A nanobody against a bacterial addiction module antidote protein

A phenylalanine set among aliphatic and acidic side chains was the most distinctive residue of this largely helical site. The target was a bacterial addiction module antidote protein, possibly a single domain of it, and the binder was a nanobody (VHH). All structures and outcomes described here were predicted by computation, and none was checked by experiment.

Target sequence: MNSGTSRPHDEAVVEMLKADPEFANEYLAVALEQADQPGGQQALLAALRHIAEAQGMSAVAERAGMPRESLYRALSPRGNPTLKTWLAVLNATGLHLSVVRPH

Starting nanobody: QVQLVETGGGLVQAGGSLRLSCVASGGTFRLYGVGWFRQAPGKERDFVAGIRWSNGKTYYQDSVKGRFTISRDNAKNTVYLQMNSLKPEDTAVYYCKALVRYLGGPPGLHAVWGRGTLVTVSS

The predicted pose of the binder on its target:
């Protein structure tokens, strides 16, 4: 993955996540709520990618027990990680899933 | 379509104060975060201050802590930046940026930037 390639949206979100790490919870929650909509899987991957970028992709990859290039590929716009891989990355960013009933 | 409009920029002497405003309007959306960034001539755009919309938690770049205060009016979708004890190195174009969720639009959070307002601090 080319970490030097920048998009205005990606840079803005990553900067906020660096300044306010707890925002990651709200950001990921929005993506999870919309995951089954058209484009929702791509938004979910992007959310986790931005959270990982804010913490440092190499550090996240090390904590997840995978090569940095594998992390980039798994979280790319065309990625389709296994559940095991996705959970490993999520846990490496310090996040855990919980279930709530919708209203 | 969501638009951000900054106001309050201008020329001020070192040691002075300015208050910037950023109003978000247009379309149907929810705000998740709003921040101020600045770009001095020949430099990259730098984070200044931000506020998480859900609970009002604020965060600041170290160089402005104690001098700048970010605040909001939740009902008006407006964010303020009170800038005190201004220094010549604070001279920059100040941009407001919001992270929004479009209601009935594409999934995810989306960044929207304002056009910027110029702040000049003379020595």

Residues were numbered sequentially along each chain, without an antibody numbering scheme. The phenylalanine was the target's Phe23, and at the start all three of the nanobody's complementarity-determining regions (CDRs) reached it. Each mutant was made from the best nanobody so far, the incumbent, and compared with it.

1. The first mutant combined S54F and L109I. Ser54 in CDR2 had hydrogen-bonded to the target's Glu26, and Leu109 in CDR3 had rested against its Phe23, Tyr27 and Val30. The modelled interface deteriorated sharply, and no reliable binding arrangement emerged. A bulky ring in place of a small hydroxyl, or a branch nearer the backbone at 109, may have spoiled the fit, but the two effects could not be separated.

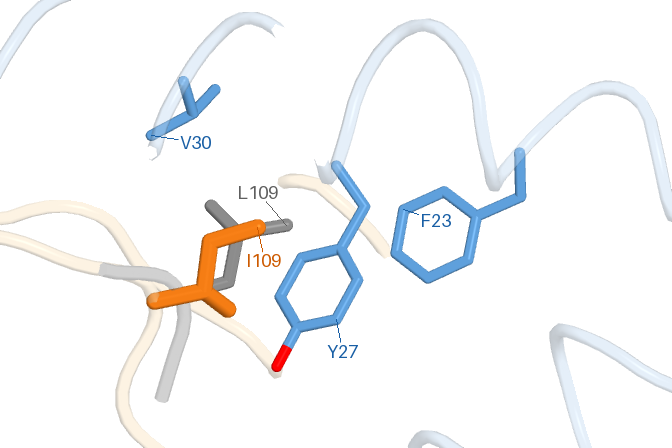
The L109I mutation beside the target's Phe23, Tyr27 and Val30, with the old side chain gray, the new one orange and target residues blue, as in all the close-ups. Dashes in these pictures mark polar contacts in a single prediction; the text follows the consensus of the predictions, so the two can differ.

2. P107N and H110Y both altered CDR3. Pro107 had nestled against the target's Gln34, Gly39, Gly40 and Ala43, whereas His110 had made no lasting contact. The modelled interface deteriorated severely, leaving the nanobody's position uncertain. Glycines and alanine let a compact ring approach the target's backbone closely, so the loss of proline was a plausible cause, although Tyr110 may have contributed.

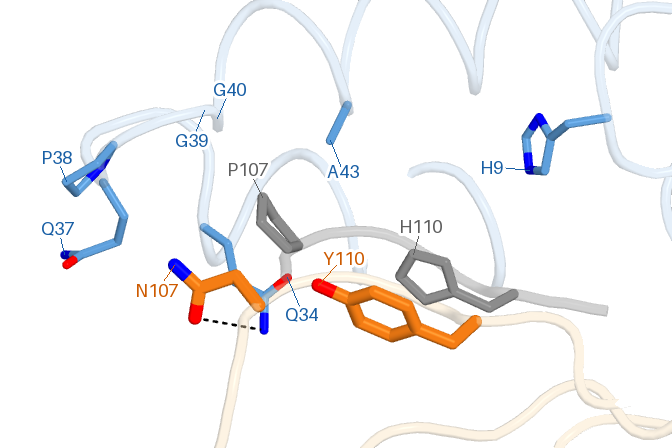
P107N and H110Y, with target residues including His9, Gln34, Gly39, Gly40 and Ala43.

3. Arg101 in CDR3 had lain against the target's Val30 and formed a salt bridge with its Glu33. With R101Y alone, the modelled interface deteriorated so far that the complex could not be placed with confidence. Tyrosine could not supply the charge, and its rigid ring may also have fitted badly where a slender, flexible chain had run. The starting nanobody remained the incumbent.

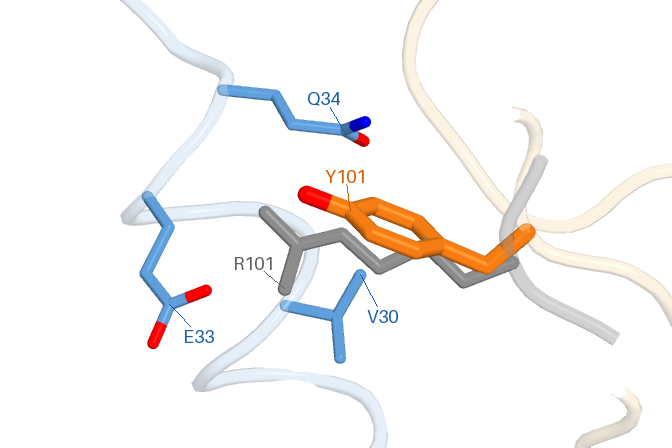
R101Y with the target's Val30, Glu33 and Gln34.

4. Y32R and Y59K exchanged two tyrosines for basic residues. Tyr32 in CDR1 had touched the target's Phe23 and Val30, and Tyr59 in CDR2 its Met16, Ala19 and Asp20. The modelled interface improved, and this mutant became the incumbent. Arg32 formed a salt bridge with the target's Glu26, which the binder's Arg52 released, while Lys59 touched Asp20 and hydrogen-bonded to the backbone of Ala19. The binder's Lys97 moved from the target's Ala12 to a salt bridge with Glu15, and framework Phe37 met the target's Met16. Added positive charge probably suited this acidic surface, though neither mutation could be credited alone.

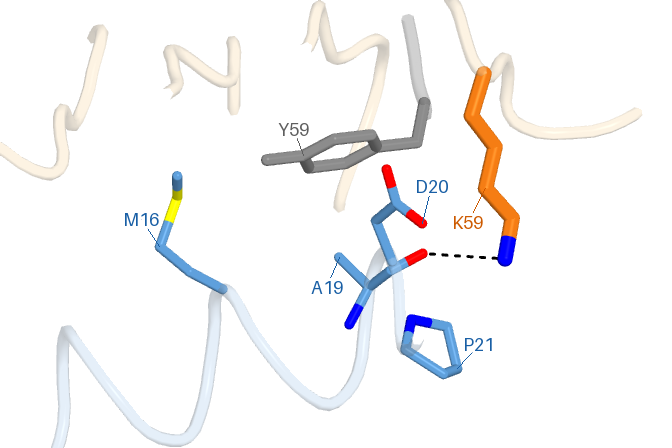
Y59K with the target's Met16, Ala19, Asp20 and Pro21.

5. K57H changed a CDR2 lysine that had paired with the target's Glu22 at the start but had no stable contact in the incumbent. The modelled interface was essentially unchanged. His57 also stayed clear of the target, which suggested that the position now mattered little. The mutation was not kept.

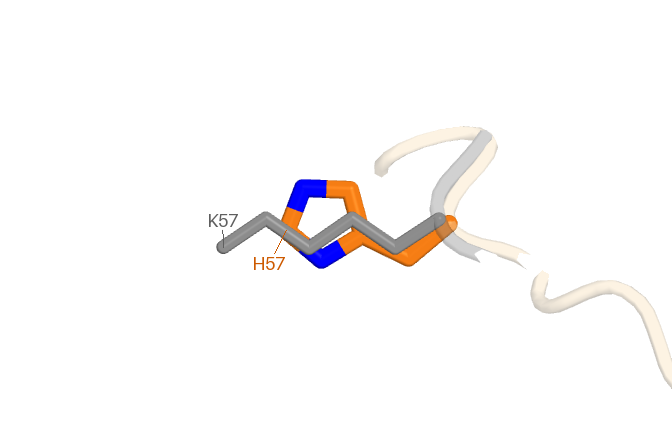
K57H, with no target residue near enough to be drawn.

6. R32L and P107E came next, replacing the arginine paired with the target's Glu26 and the proline seated by its Gly39 and Gly40. A steep deterioration of the modelled interface followed, with no dependable placement of the binder. Leucine could not form the salt bridge, and glutamate brought a negative charge to a largely uncharged patch on an acidic site. Either might have accounted for the result.

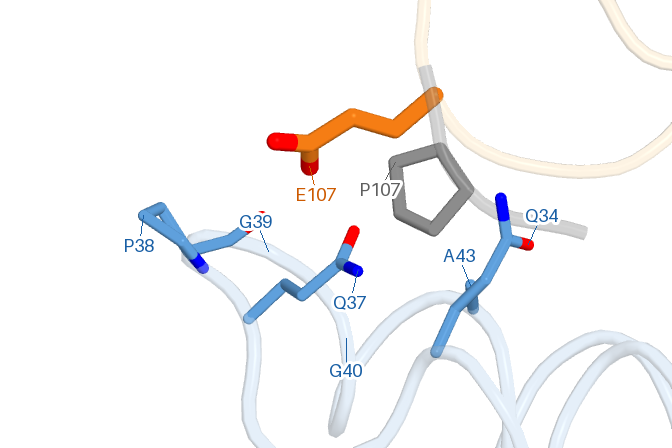
P107E with the target's Gln34, Gln37, Pro38, Gly39, Gly40 and Ala43.

7. L109F enlarged the CDR3 leucine that, in the incumbent, touched the target's Glu26, Tyr27 and Val30. The modelled interface deteriorated. Phe109 kept those neighbours and reached Phe23 as well, so lost contacts did not explain the outcome. The larger ring may have crowded the space between the loop and the helix.

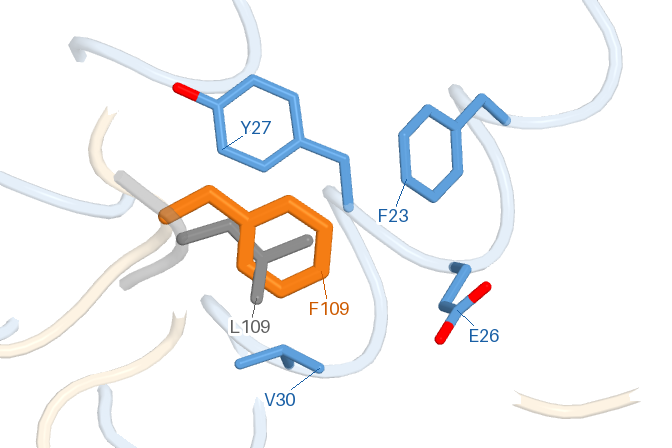
L109F with the target's Phe23, Glu26, Tyr27 and Val30.

8. This mutant carried R52G and L99P. Arg52 in CDR2 had formed salt bridges with the target's Asp20 and Glu22 and leaned on Phe23, while Leu99 in CDR3 had touched Met16 and Phe23. The modelled interface deteriorated drastically, and no trustworthy complex was obtained. Both mutations took side-chain bulk away from the centre of the site, and proline may also have distorted CDR3. Their shares of the damage were unknown.

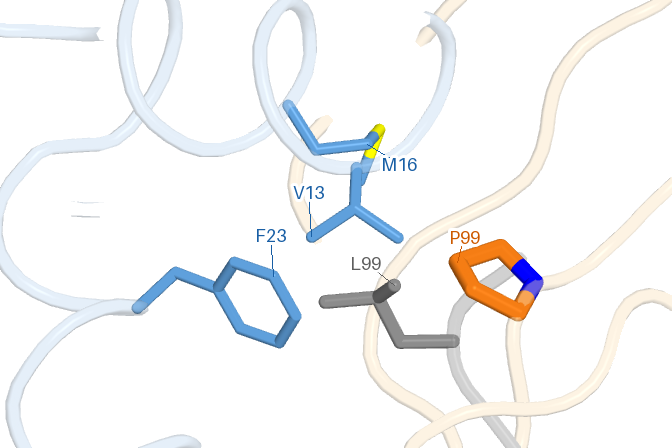
L99P with the target's Val13, Met16 and Phe23.

9. R30I replaced a CDR1 arginine that had made no persistent contact with the target. The modelled interface neither improved nor deteriorated appreciably. Ile30 found no partner either, and the incumbent stood. A positive charge with no carboxylate to pair with apparently added little, even against an acidic site.

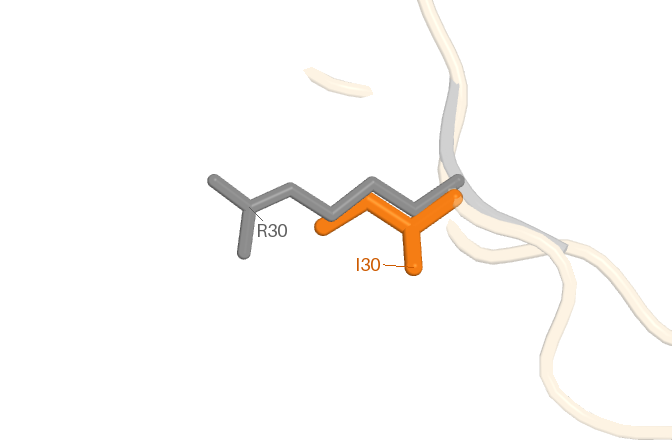
R30I, with no target residue within drawing range.

10. S54D and R101Q altered the serine hydrogen-bonded to the target's Glu26 and the arginine that touched its Val30 and paired with Glu33. The modelled interface held about level. Gln101 still lay against Val30 but had no salt bridge, Asp54 placed a like charge near Glu26, and the binder's Arg52 and Trp113 lost contacts with the target's Asp20 and His9, respectively. These changes did not explain the even result, and the mutant was not adopted. It did suggest that tyrosine at 101 had cost more than the missing charge.

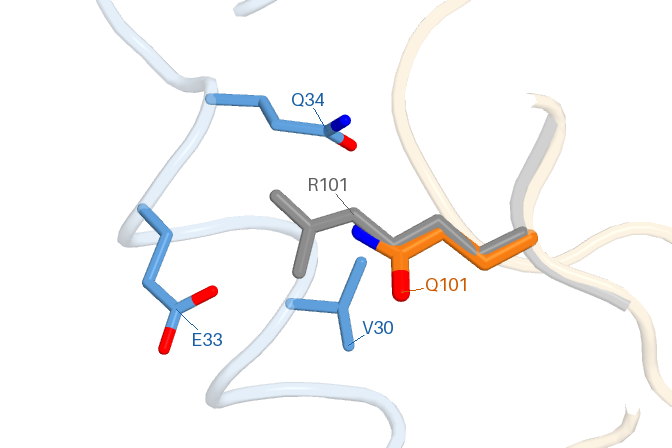
R101Q with the target's Val30, Glu33 and Gln34.

11. P107Y changed only the CDR3 proline that lay against the target's Gln34, Gly39, Gly40 and Ala43. The result was a deterioration of the modelled interface. Tyr107 touched Gln34 and Gln37 but no longer reached the glycines or the alanine. The ring was probably too large for that shallow seat, and proline's restraint on the loop had gone too.

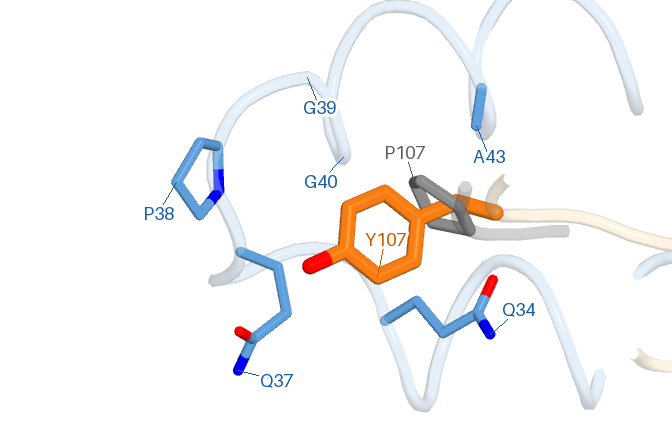
P107Y with the target's Gln34, Gln37, Pro38, Gly39, Gly40 and Ala43.

12. R101S and P107W together replaced the binder's partner for the target's Val30 and Glu33 and the proline beside its glycine pair. The modelled interface deteriorated greatly, and the docking became unreliable. Tryptophan presumably met the same difficulty as tyrosine at 107, while serine was too short to stand in for arginine, but neither effect was isolated.

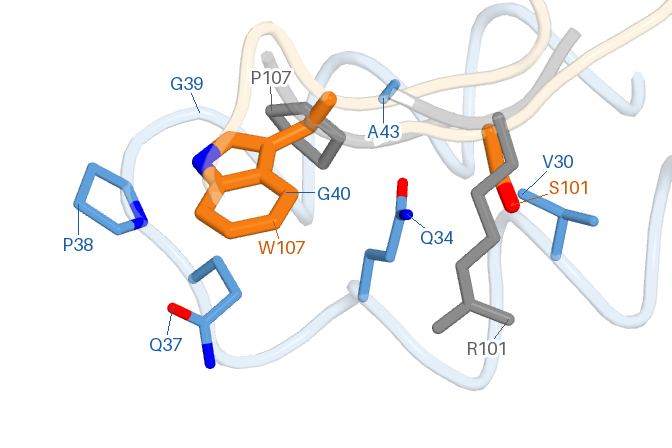
P107W and R101S, with target residues including Val30, Gln34, Gly39, Gly40 and Ala43.

13. G33W was combined with R101T. Gly33 in CDR1 had only grazed the target's Met16 and Phe23, and Arg101 had held its Val30 and Glu33. The modelled interface improved, making this mutant the incumbent. Trp33 spread across the target's Met16, Ala19, Asp20 and Phe23 and hydrogen-bonded to Asp20, and the binder's Ala111 rested on the target's His9. Thr101 scarcely reached Val30, and Lys59 lost its hydrogen bond to the target's Ala19. The indole seemed to fill a vacant hydrophobic space while offering its NH to a carboxylate, though this mutant alone could not assign the gain.

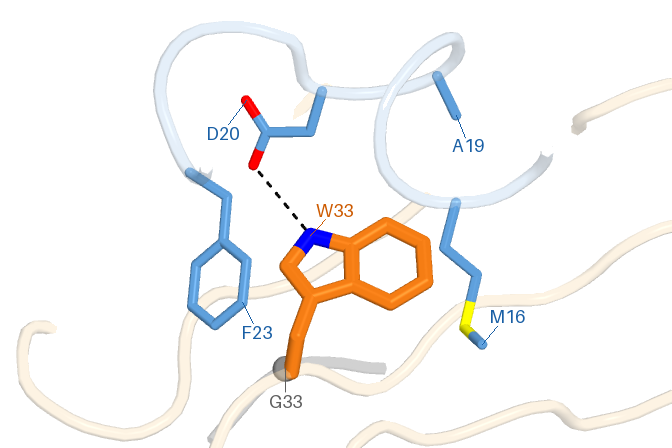
G33W with the target's Met16, Ala19, Asp20 and Phe23.

14. The mutations here were R52W and L109D. Arg52 had paired with the target's Asp20 and Glu22 and touched Phe23, and Leu109 had contacted Phe23, Tyr27 and Val30. Little changed in the quality of the modelled interface, and the incumbent was retained. Trp52 hydrogen-bonded to Asp20 and covered Glu22, Phe23 and Glu26, while Asp109 stayed against Tyr27 and Val30. The binder's Arg32 and Lys59 gained hydrogen bonds to the target's backbone, and Trp33 slipped off the target's Ala19. Gains may have offset losses, so neither mutation was shown to be harmless alone.

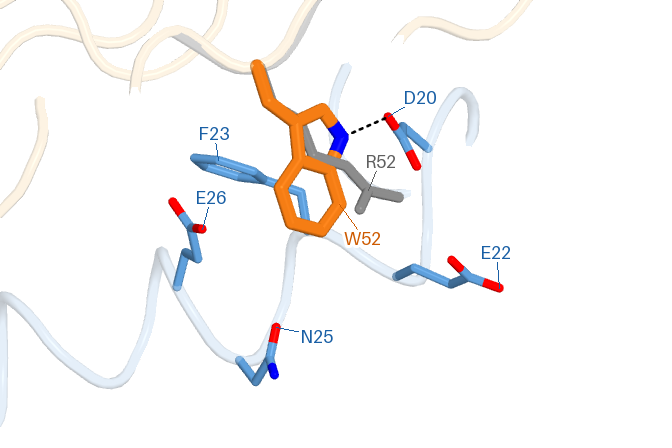
R52W with the target's Asp20, Glu22, Phe23, Asn25 and Glu26.

15. S54G and V112T changed the CDR2 serine hydrogen-bonded to the target's Glu26 and a CDR3 valine with no regular target contact. The modelled interface deteriorated. Gly54 merely brushed Glu26, and Thr112 remained out of contact. The binder's Arg32 lost its salt bridge to Glu26, and its Trp33 and Phe37 left the target's Ala19 and Met16, respectively, despite new contacts with Val30 and Ala12 elsewhere. Since aspartate at 54 had been tolerated in another pair, the missing hydroxyl seemed an incomplete explanation. A looser CDR2 or an indirect effect of Thr112 may have shifted the binder.

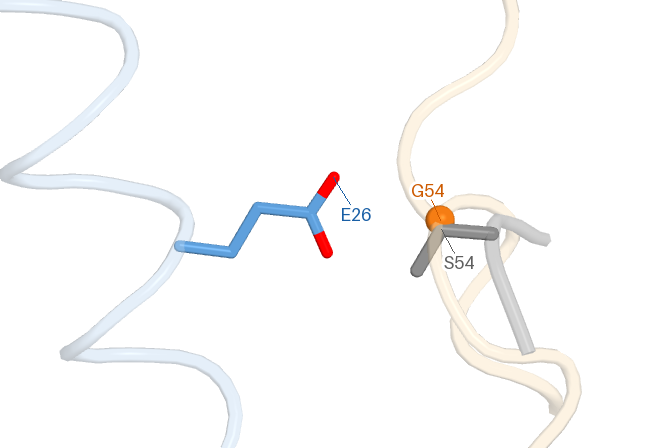
S54G with the target's Glu26.

16. R32S was paired with A111T. Arg32 had touched the target's Phe23 and formed a salt bridge with Glu26, while Ala111 in CDR3 had lain against the target's His9 and hydrogen-bonded to it through the backbone. Here the modelled interface deteriorated markedly. Ser32 hardly reached Phe23 or Glu26, and Thr111 touched His9 and Ala12 without the hydrogen bond. Trp33 and Phe37 of the binder both lost the target's Ala19, and Phe37 lost Met16 too. The missing salt bridge, extra bulk at 111, or both may have unseated the nanobody.

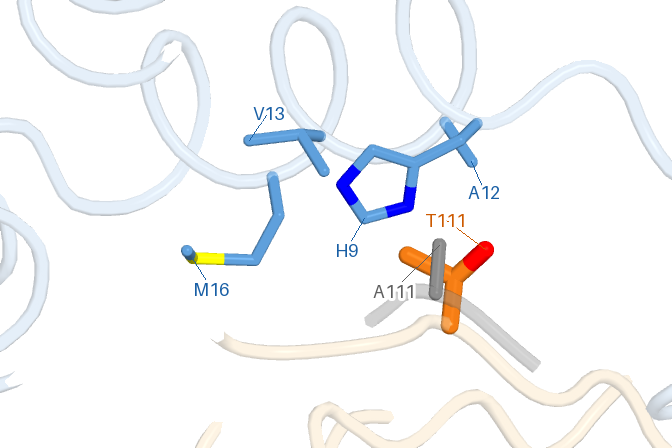
A111T with the target's His9, Ala12, Val13 and Met16.

17. Lys97, at the base of CDR3, had run alongside the target's Glu15 and Met16 and formed a salt bridge with Glu15. When K97V was made, the modelled interface deteriorated. Val97 made no sustained contact, and the binder's Trp33 lost its hold on the target's Ala19 and Asp20, hydrogen bond included. Lysine's length and charge probably secured this edge of the site and helped keep the tryptophan seated.

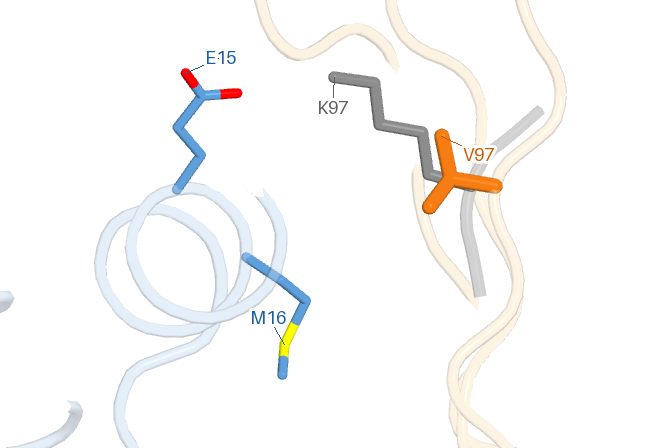
K97V with the target's Glu15 and Met16.

18. T101R returned arginine to the CDR3 position where threonine had only skimmed the target's Val30. The modelled interface improved, and the mutant became the incumbent. Arg101 again laid its aliphatic stem against Val30 and paired with the target's Glu33, the likely source of the gain. This mutant differed from the fourth only by G33W, so the earlier improvement could now be credited to tryptophan, which had outweighed the cost of threonine.

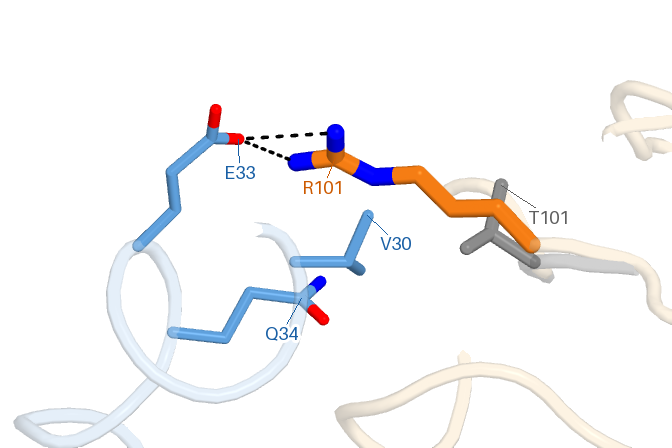
T101R with the target's Val30, Glu33 and Gln34.

That last mutant was the best overall. It carried Y32R, G33W and Y59K, and its confidently modelled interface was greatly improved over the starting one.

Final nanobody: QVQLVETGGGLVQAGGSLRLSCVASGGTFRLRWVGWFRQAPGKERDFVAGIRWSNGKTKYQDSVKGRFTISRDNAKNTVYLQMNSLKPEDTAVYYCKALVRYLGGPPGLHAVWGRGTLVTVSS

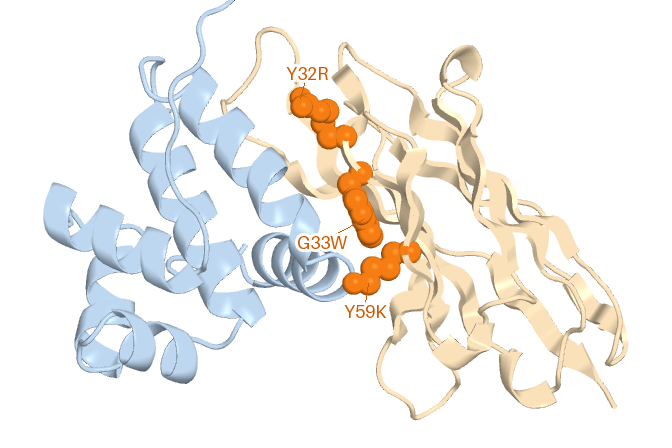
The final complex, with the target pale blue, the binder pale orange and the side chains that differ from the start shown as orange spheres.

The predictions favored a binder that covered the hydrophobic centre of this site and met the surrounding carboxylates with long basic side chains. At the centre, Trp33 lay over the target's Met16, Ala19 and Phe23 and hydrogen-bonded to Asp20. The binder's Leu99 covered Val13, Met16 and Phe23, and its Leu109 covered Phe23, Tyr27 and Val30. Framework Phe37 and Phe47 added contact around the target's Ala19.

At the rim, the favored binder-to-target pairings were Arg101 with Glu33 and Lys97 with Glu15, both supported by single mutations, and Arg32 with Glu26, which was only ever changed alongside another position. The binder's Arg52 engaged Asp20 and Glu22, although tryptophan was tolerated there together with L109D, and its Lys59 and Arg45 met Asp20 and Glu15, respectively. Compact residues suited the ends of the site, with Pro107 against the target's glycine pair and Ala111 beside its His9.

The predictions disfavored every mutant that replaced Pro107, as well as tyrosine at 101, phenylalanine at 109 and valine at 97. They gave no reward for the changes at 30 and 57, which lay out of contact. Aromatic bulk was favored where a glycine had left room, and disfavored where it alone displaced a side chain that already fitted.